Student: The target is an archaeal DUF1937 family protein: MTTYADKLITEDILDRMEKKWPTIAGQSKSKKSKSKIEYLAIPYMHENKFIMEFRAMVSDVISADLMKQGRLIYAPISACHHIAVKYGLPRDWEFWAAMDEEFIKACGKVLVITLKGWKESTGVTAEIKLAKKYGIPIEYIDPEPYIKL

The starting nanobody is: EVQLVESGGGLVQPGGSLRLSCAASGRTSGISLMAWFRQAPGQEREFVAGINLILGDTLYADSVRGRFTNSRDNSKNTLYLQMNSLRAEDTAVYYCAAIRGPVYSLDEPPKIIFYWGQGTLVTVSS

Computed backbone of the complex, before any changes:
Amino acid sequence: MTTYADKLITEDILDRMEKKWPTIAGQSKSKKSKSKIEYLAIPYMHENKFIMEFRAMVSDVISADLMKQGRLIYAPISACHHIAVKYGLPRDWEFWAAMDEEFIKACGKVLVITLKGWKESTGVTAEIKLAKKYGIPIEYIDPEPYIKL
Amino acid sequence: EVQLVESGGGLVQPGGSLRLSCAASGRTSGISLMAWFRQAPGQEREFVAGINLILGDTLYADSVRGRFTNSRDNSKNTLYLQMNSLRAEDTAVYYCAAIRGPVYSLDEPPKIIFYWGQGTLVTVSS
Repeated sequence: MTTYADKLITEDILDRMEKKWPTIAGQSKSKKSKSKIEYLAIPYMHENKFIMEFRAMVSDVISADLMKQGRLIYAPISACHHIAVKYGLPRDWEFWAAMDEEFIKACGKVLVITLKGWKESTGVTAEIKLAKKYGIPIEYIDPEPYIKL
Repeated sequence: EVQLVESGGGLVQPGGSLRLSCAASGRTSGISLMAWFRQAPGQEREFVAGINLILGDTLYADSVRGRFTNSRDNSKNTLYLQMNSLRAEDTAVYYCAAIRGPVYSLDEPPKIIFYWGQGTLVTVSS
């Protein structure tokens, strides 16, 4: 009987961003007049549902902050998490992929939130592949400033 | 600020029951998640049970599923953990945590803030 989920919560919440995540060199900063939607990718799926709730909350916080700055954010986790929980929809990438691909094709940038677990996330990995496939620039965002332990 | 005070810990025999309480006070508006964690001597703190205060969902670690139940009393701003069928392995200091979701402010960016109680000791022993 493992406490794997408990370790992930502790590492995600307390201080597991020790690796320096690259900021994409050469990516333009968002411009005030640019009207392209920015797609927010964040690790979500986890065997421990409490971690999924926390990840949805991080999506909300970062989206809200960027929206206050005037950026045009679509965050699929923030848009769909409560629907999936309330009505029992699948939460894996395979179920949501077609809709999320259409949003990525239409967006001007993909924002990858480097929350603990993002490298192992099937969804984030797929979203990065799709951004590269469609020539959509990627910006990496450190979530740690949004979380006070 | 939010203050959390746990109570209800104690000594109990295997198979017994205890109910832990976590009283939240201060600026409690905006707390969206609450949870119990525990830490046995020489071990890392581990998640036990949680509740999403917005959606009402309760979440449990596999090691306690079916034995522990989260509930709350909104009139007292208190989170409860009913622990049944206790085992020696449940011996630990139990901590209440509250997670404040983002609060709109013109002066500050939104942040997720964690608050912790001081803990209450549960000992399961013959």

Tutor: All the structures and binding outcomes we discuss are computed predictions, not measurements.

Student: With residues numbered sequentially along each chain, the first trial puts L55T+L59I+I112K into the binder. What happens?

Tutor: It ranks far lower than the starting design, which remains the baseline. Binder Leu55 originally meets target His82, and Leu59 meets target Lys49 and Glu53. In CDR3, Ile112 sits among target Phe54, Met57, Val58 and Val61, while its backbone hydrogen-bonds to those of target Tyr146 and Lys148. The variant has no reliable pose. Putting a charged lysine into that hydrophobic patch is a likely cause, though the substitutions aren't separated.

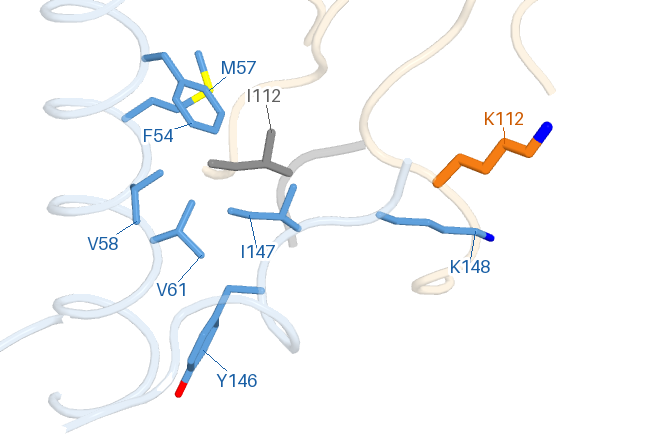
I112K is overlaid on the earlier pose, with the old side chain gray, the new one orange, and target residues including Phe54, Met57, Val58 and Val61 blue. Each close-up shows one of several predicted models, with close polar atoms joined by dashes; the text follows the consensus of the predictions, so the two can differ.

Student: What about Y104F+E108R+F114M, all in CDR3?

Tutor: The rank is about the same, so the baseline stays. Binder Tyr104's packing and Glu108's backbone hydrogen bond, both with target Lys68, dwindle to glancing contacts. Binder Met114 loses phenylalanine's contact with target Phe54 but keeps target Leu149 and the backbone bond to Lys148. The lost interactions appear dispensable.

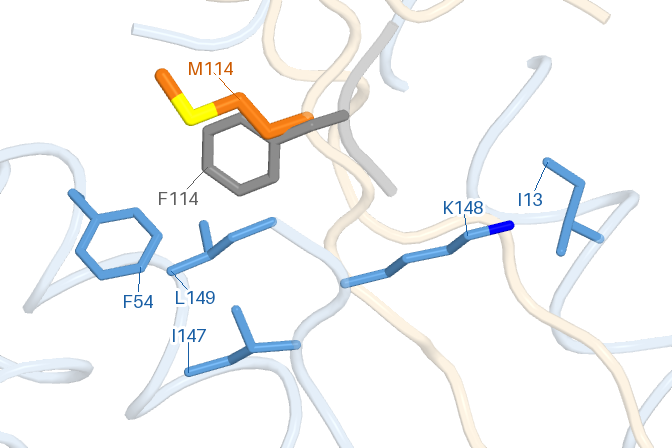
F114M is shown beside target Phe54, Lys148 and Leu149.

Student: And L59V+S105R+F114Y?

Tutor: That ranks lower and is dropped. In the baseline, binder Leu59 rests against target Lys49 and Glu53, Ser105 has a backbone hydrogen bond with target Lys68, and Phe114 meets target Phe54 and Leu149. The variant can't be placed with confidence, so its contacts offer no explanation.

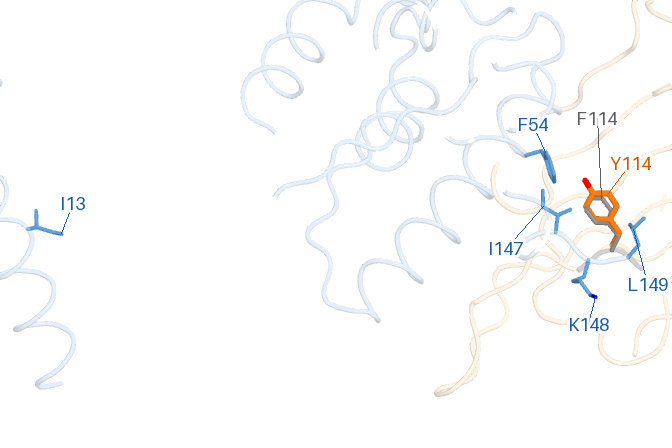
F114Y appears with target Phe54, Lys148 and Leu149.

Student: How does S32G+L106P+K111I fare?

Tutor: It ranks higher and becomes the baseline. Binder Ile111 lies against target Tyr146 as lysine did, Gly32 still grazes target Met57, and position 106 still has no lasting contact. Elsewhere, binder Leu33 and Ile99 gain target Phe54, while Ser105 loses its bond to target Lys68 and Pro110 leaves target Val61. Isoleucine may suit its aromatic neighbor, or glycine and proline may reshape the loops; none can take sole credit.

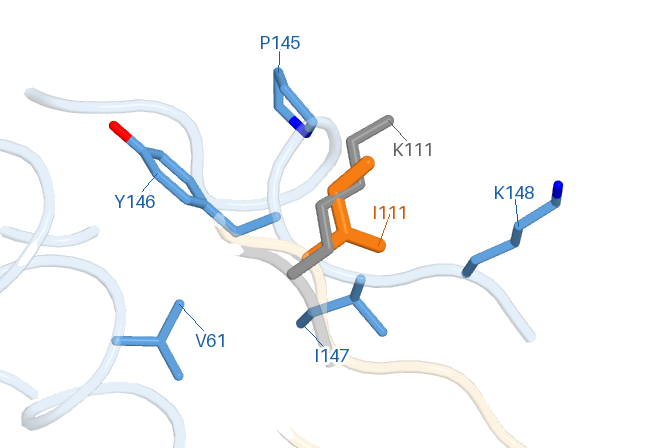
K111I is shown near target Tyr146, Ile147 and Lys148.

Student: What does I111P+I112V do?

Tutor: This pair ranks far lower and is discarded. No dependable pose emerges. Proline replaces a side chain touching target Tyr146 and constrains the backbone right beside binder residue 112, so it may disturb the hydrogen bonds to target Tyr146 and Lys148. Valine also offers less bulk to the hydrophobic patch.

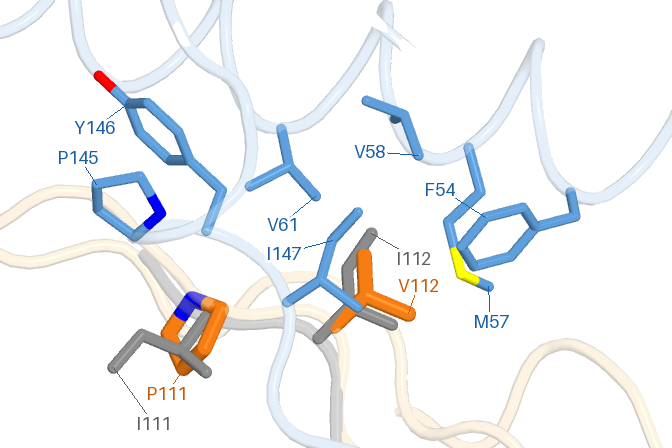
I111P+I112V is overlaid on the earlier pose near target Phe54, Val58, Val61 and Tyr146.

Student: What about L33V+F114A?

Tutor: The baseline holds, as this ranks lower. In CDR1, Leu33 reaches target Phe50, Glu53, Phe54 and Met57, whereas valine reaches only Phe50. Binder Ala114 keeps target Leu149 and the backbone bond to Lys148, but loses Phe54 and Ile147. Framework Phe37 gains target Phe50, apparently too little to offset the lost packing.

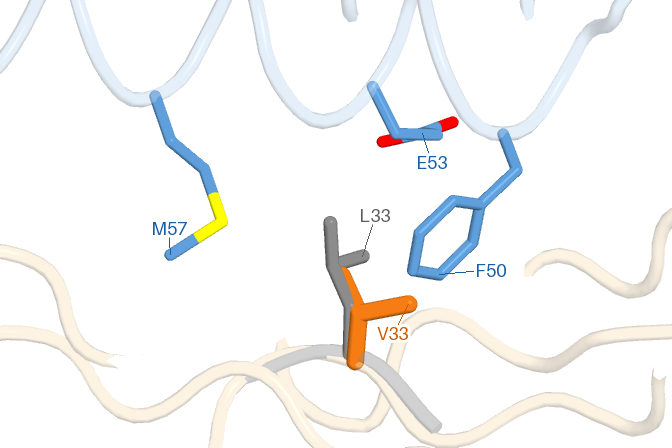
L33V is shown by target Phe50, Glu53 and Met57, with the old binder overlaid on the new pose.

Student: And G32A+I112V?

Tutor: It ranks lower and isn't kept. Binder Val112 preserves the backbone bonds but, being a carbon smaller, no longer reaches target Val58. Binder Ile99 also loses target Phe54. Meanwhile, binder Ala32 settles against target Met57, and binder Ser105 and Pro110 recover their earlier contacts. Filling the hydrophobic patch may matter more than those gains, though alanine could contribute to the decline.

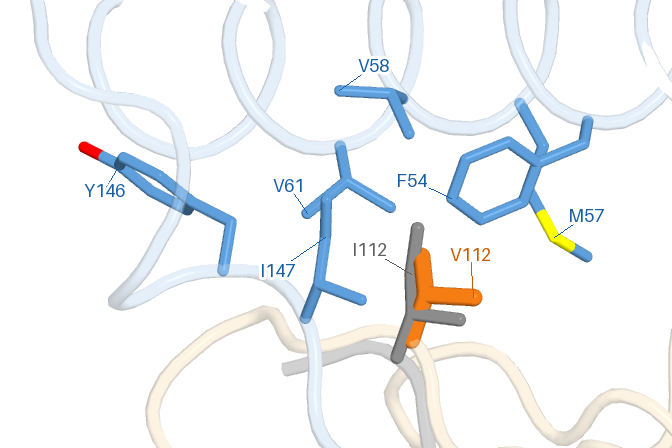
I112V appears among target Phe54, Met57, Val58 and Val61.

Student: What comes of L33H+P102L+I112F?

Tutor: It ranks far lower, leaving the baseline in place. Without a trustworthy pose, I can only infer why. Phenylalanine may be too bulky for binder Ile112's site, histidine brings polarity to binder Leu33's largely hydrophobic surroundings, and leucine replaces the rigid proline lying against target Val61.

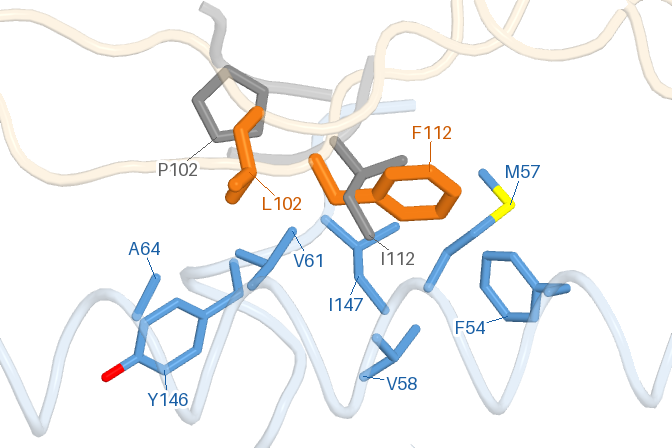
P102L+I112F is shown with target Phe54, Met57, Val58 and Val61.

Student: How about I99Y+F114Q?

Tutor: This ranks far higher, and both substitutions carry forward. In CDR3, Tyr99 keeps isoleucine's contacts with target Phe50 and Phe54 while giving up Met57. Binder Gln114 loses target Phe54 and Ile147 but retains Leu149 and the backbone bond to Lys148. Extra contacts therefore don't explain the gain. Tyrosine's ring may fit the target's phenylalanines better, and glutamine may suit a partly exposed position, but their effects aren't isolated.

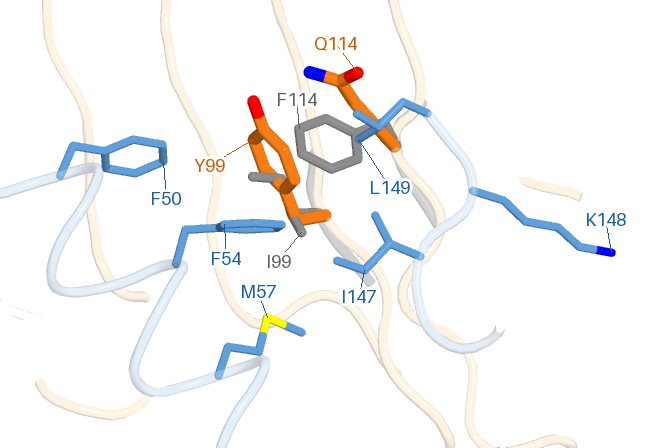
I99Y+F114Q appears beside target Phe50, Phe54, Lys148 and Leu149.

Student: What happens with Y99W+I111V+I112T?

Tutor: It ranks far lower and is set aside. Binder Thr112 keeps the backbone bonds and target Met57 but loses Phe54, Val58 and Val61. Binder Trp99 adds target Met57, and Val111 trades target Ile147 for Lys148. The small, polar threonine is the likeliest culprit, suggesting that backbone pairing can't replace hydrophobic packing.

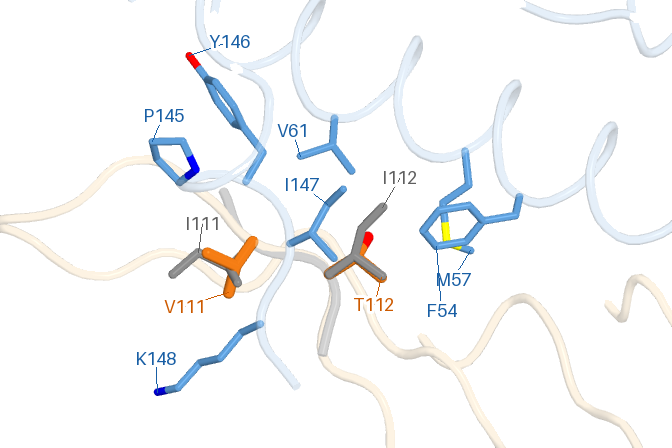
I111V+I112T is shown with target Phe54, Met57, Val61 and Tyr146.

Student: And I111E+Q114F?

Tutor: That also ranks far lower, so neither is adopted. Binder Glu111 leaves target Tyr146 and Ile147 for Lys148, with no salt bridge predicted. Binder Phe114 makes the same contacts as glutamine. A negative charge may be poorly suited to position 111, or phenylalanine may fit less well now that binder Tyr99 is present.

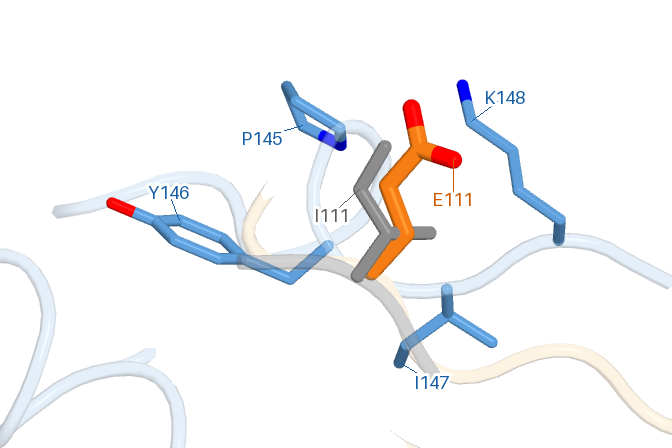
I111E appears near target Tyr146, Ile147 and Lys148.

Student: What does L53V+I54V+Y99F give?

Tutor: A design that ranks lower, so the baseline stands. CDR2 positions 53 and 54 have no persistent target contact before or after. Binder Phe99 still meets target Phe50 and Phe54, although binder Ile111 loses target Ile147. Tyrosine's hydroxyl could matter, or the valines could alter CDR2's shape; the contacts don't settle it.

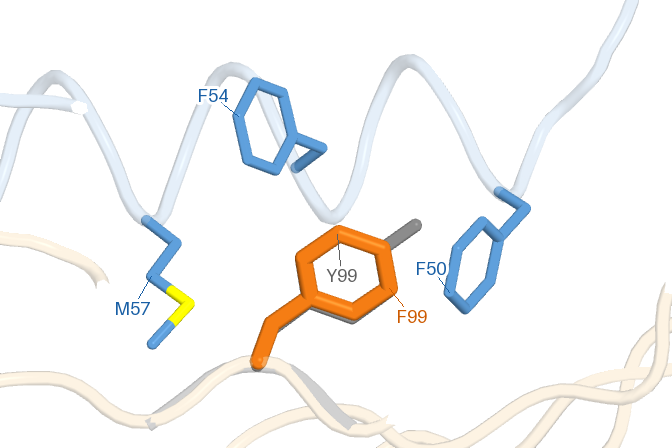
Y99F is shown by target Phe50, Phe54 and Met57, with the old binder overlaid on the new pose.

Student: What about Y99E+R100K?

Tutor: The pair ranks far lower and is dropped. Its placement on the target is uncertain. Binder Arg100 only brushes target Met57, and lysine preserves its charge. Suspicion falls more on glutamate, which replaces an aromatic ring with a carboxylate beside target Phe50 and Phe54.

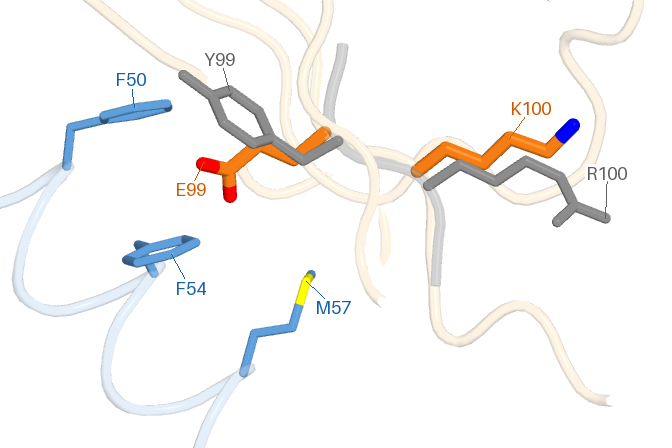
Y99E+R100K appears with target Phe50, Phe54 and Met57.

Student: How does G30N+P102R+I113T do?

Tutor: It ranks lower, and the baseline is unchanged. Binder Arg102 loses proline's contact with target Val61. Binder position 30 still has no stable contact, and 113 still skims target Lys148. Elsewhere, binder Pro110 shifts from target Tyr146 to Val61, Ile111 loses target Ile147, and Ser105 regains its bond to target Lys68. Removing the proline may both cost packing and rearrange CDR3.

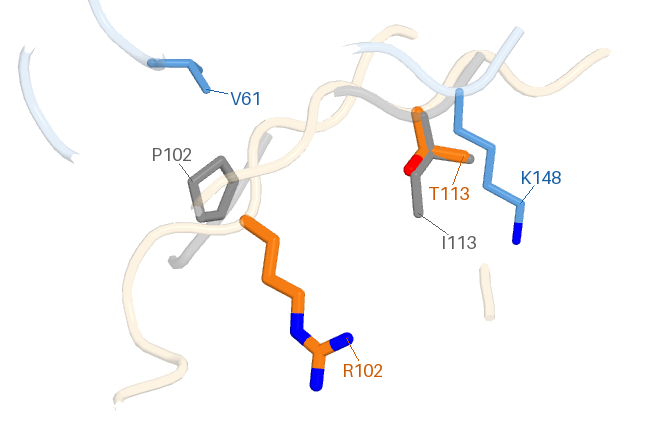
P102R+I113T is shown with target Val61 and Lys148.

Student: And A35K+P110L?

Tutor: This one ranks far lower and isn't retained. Binder Lys35 touches target Phe50 as alanine did, but binder Leu33 loses target Phe50 and Phe54, and framework Phe47 loses target Asn48. Binder Leu110 keeps target Asp65 and swaps Tyr146 for Ala64. A long, charged side chain at 35 plausibly crowds its neighbors off the target, though leucine may share the blame.

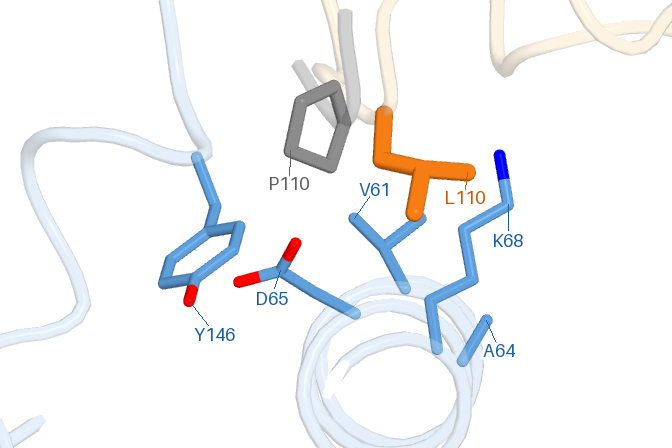
P110L appears beside target Ala64, Asp65 and Tyr146.

Student: What about L55I+P110K+I111Q?

Tutor: It ranks about level with the baseline, which stays. Binder Lys110 keeps proline's contacts and adds a salt bridge to target Asp65. Binder Gln111 retains target Tyr146, loses Ile147 and hydrogen-bonds to the backbone of target Pro145. Binder residue 55 moves from target His82 to Val85. The new polar bonds may only repay the cost of displacing water.

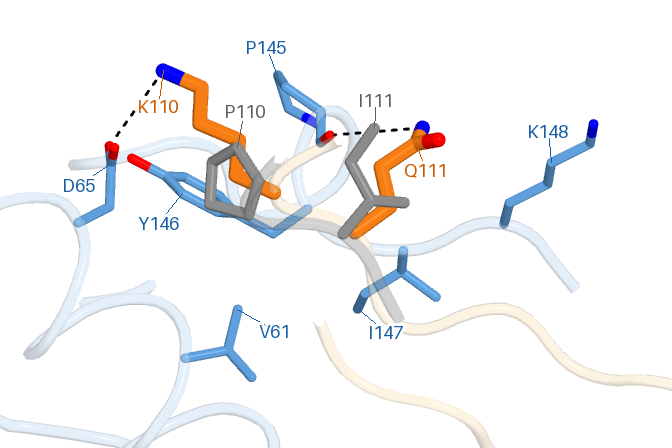
P110K+I111Q is shown with target Asp65, Pro145 and Tyr146.

Student: What happens with S29D+D57T+E108S?

Tutor: It ranks higher and takes over as the baseline. In CDR2, Asp57 sits close to target Glu53, putting negative charges together. Neutral threonine removes that repulsion while keeping the contact with target Val85. This is the most plausible reason, since binder position 29 still lacks steady contact and 108 still only grazes target Lys68, but it isn't tested alone.

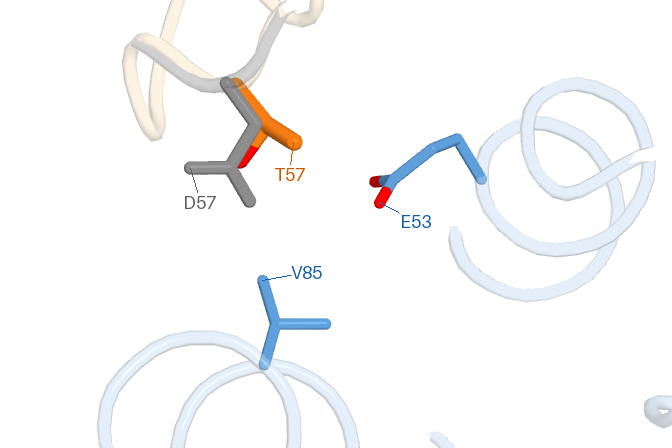
D57T is shown by target Glu53 and Val85, with the old binder overlaid on the new pose.

Student: And L59M+V103F+S105D?

Tutor: The rank is essentially unchanged, so these aren't carried forward. Binder Met59 covers target Lys49, Phe50 and Glu53 just as leucine does, consistent with their similar size and hydrophobicity. Binder position 103 still makes no lasting contact, and Asp105 keeps a faint touch on target Lys68 while losing one on Trp21. Binder Ile112 loses target Phe54 without evident net cost.

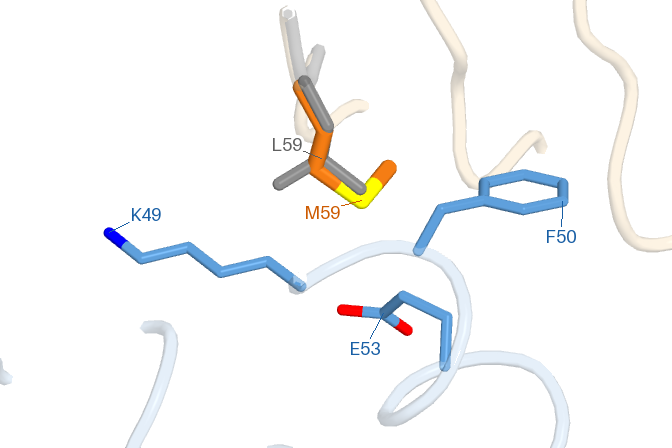
L59M appears beside target Lys49, Phe50 and Glu53.

Student: Which design is best overall?

Tutor: The one carrying S29D+S32G+D57T+I99Y+L106P+E108S+K111I+F114Q. It ranks far higher than the start, and its interface is predicted with confidence.

Its sequence is: EVQLVESGGGLVQPGGSLRLSCAASGRTDGIGLMAWFRQAPGQEREFVAGINLILGTTLYADSVRGRFTNSRDNSKNTLYLQMNSLRAEDTAVYYCAAYRGPVYSPDSPPIIIQYWGQGTLVTVSS

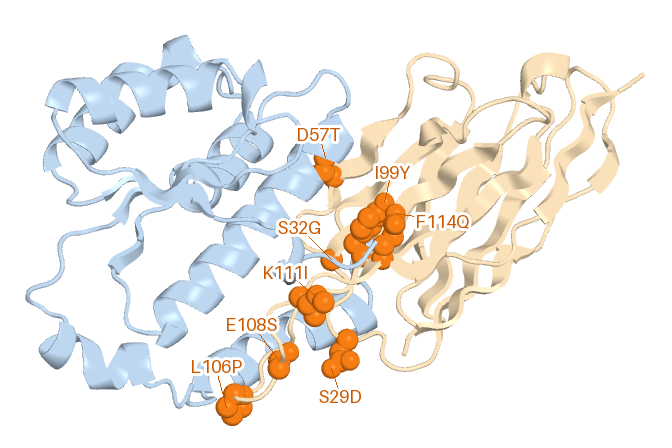
The whole final complex shows the target in pale blue and the binder in pale orange, with side chains that differ from the start as orange spheres.

Student: So what does this target want from a binder?

Tutor: The predictions favor close-fitting cover for the target's hydrophobic helical face at Phe50, Phe54, Met57, Val58 and Val61. On the binder, that means isoleucine at 112, tyrosine at 99, leucine at 33, a small alanine at 35 and proline at 102. They also favor backbone pairing from binder positions 112 and 114 to the target's loop at Tyr146 and Lys148. Binder position 114 needs no aromatic ring, and glutamine does well there alongside Tyr99. Near target Glu53, a neutral residue at binder position 57 appears preferable.

They disfavor designs that put charge at binder positions 35, 99 or 112, shrink or enlarge Ile112, or place proline or glutamate at 111, although each of those substitutions comes with others. Polar bonds to target Asp65 and Lys68 bring no clear predicted benefit, so avoid giving up hydrophobic packing to gain them.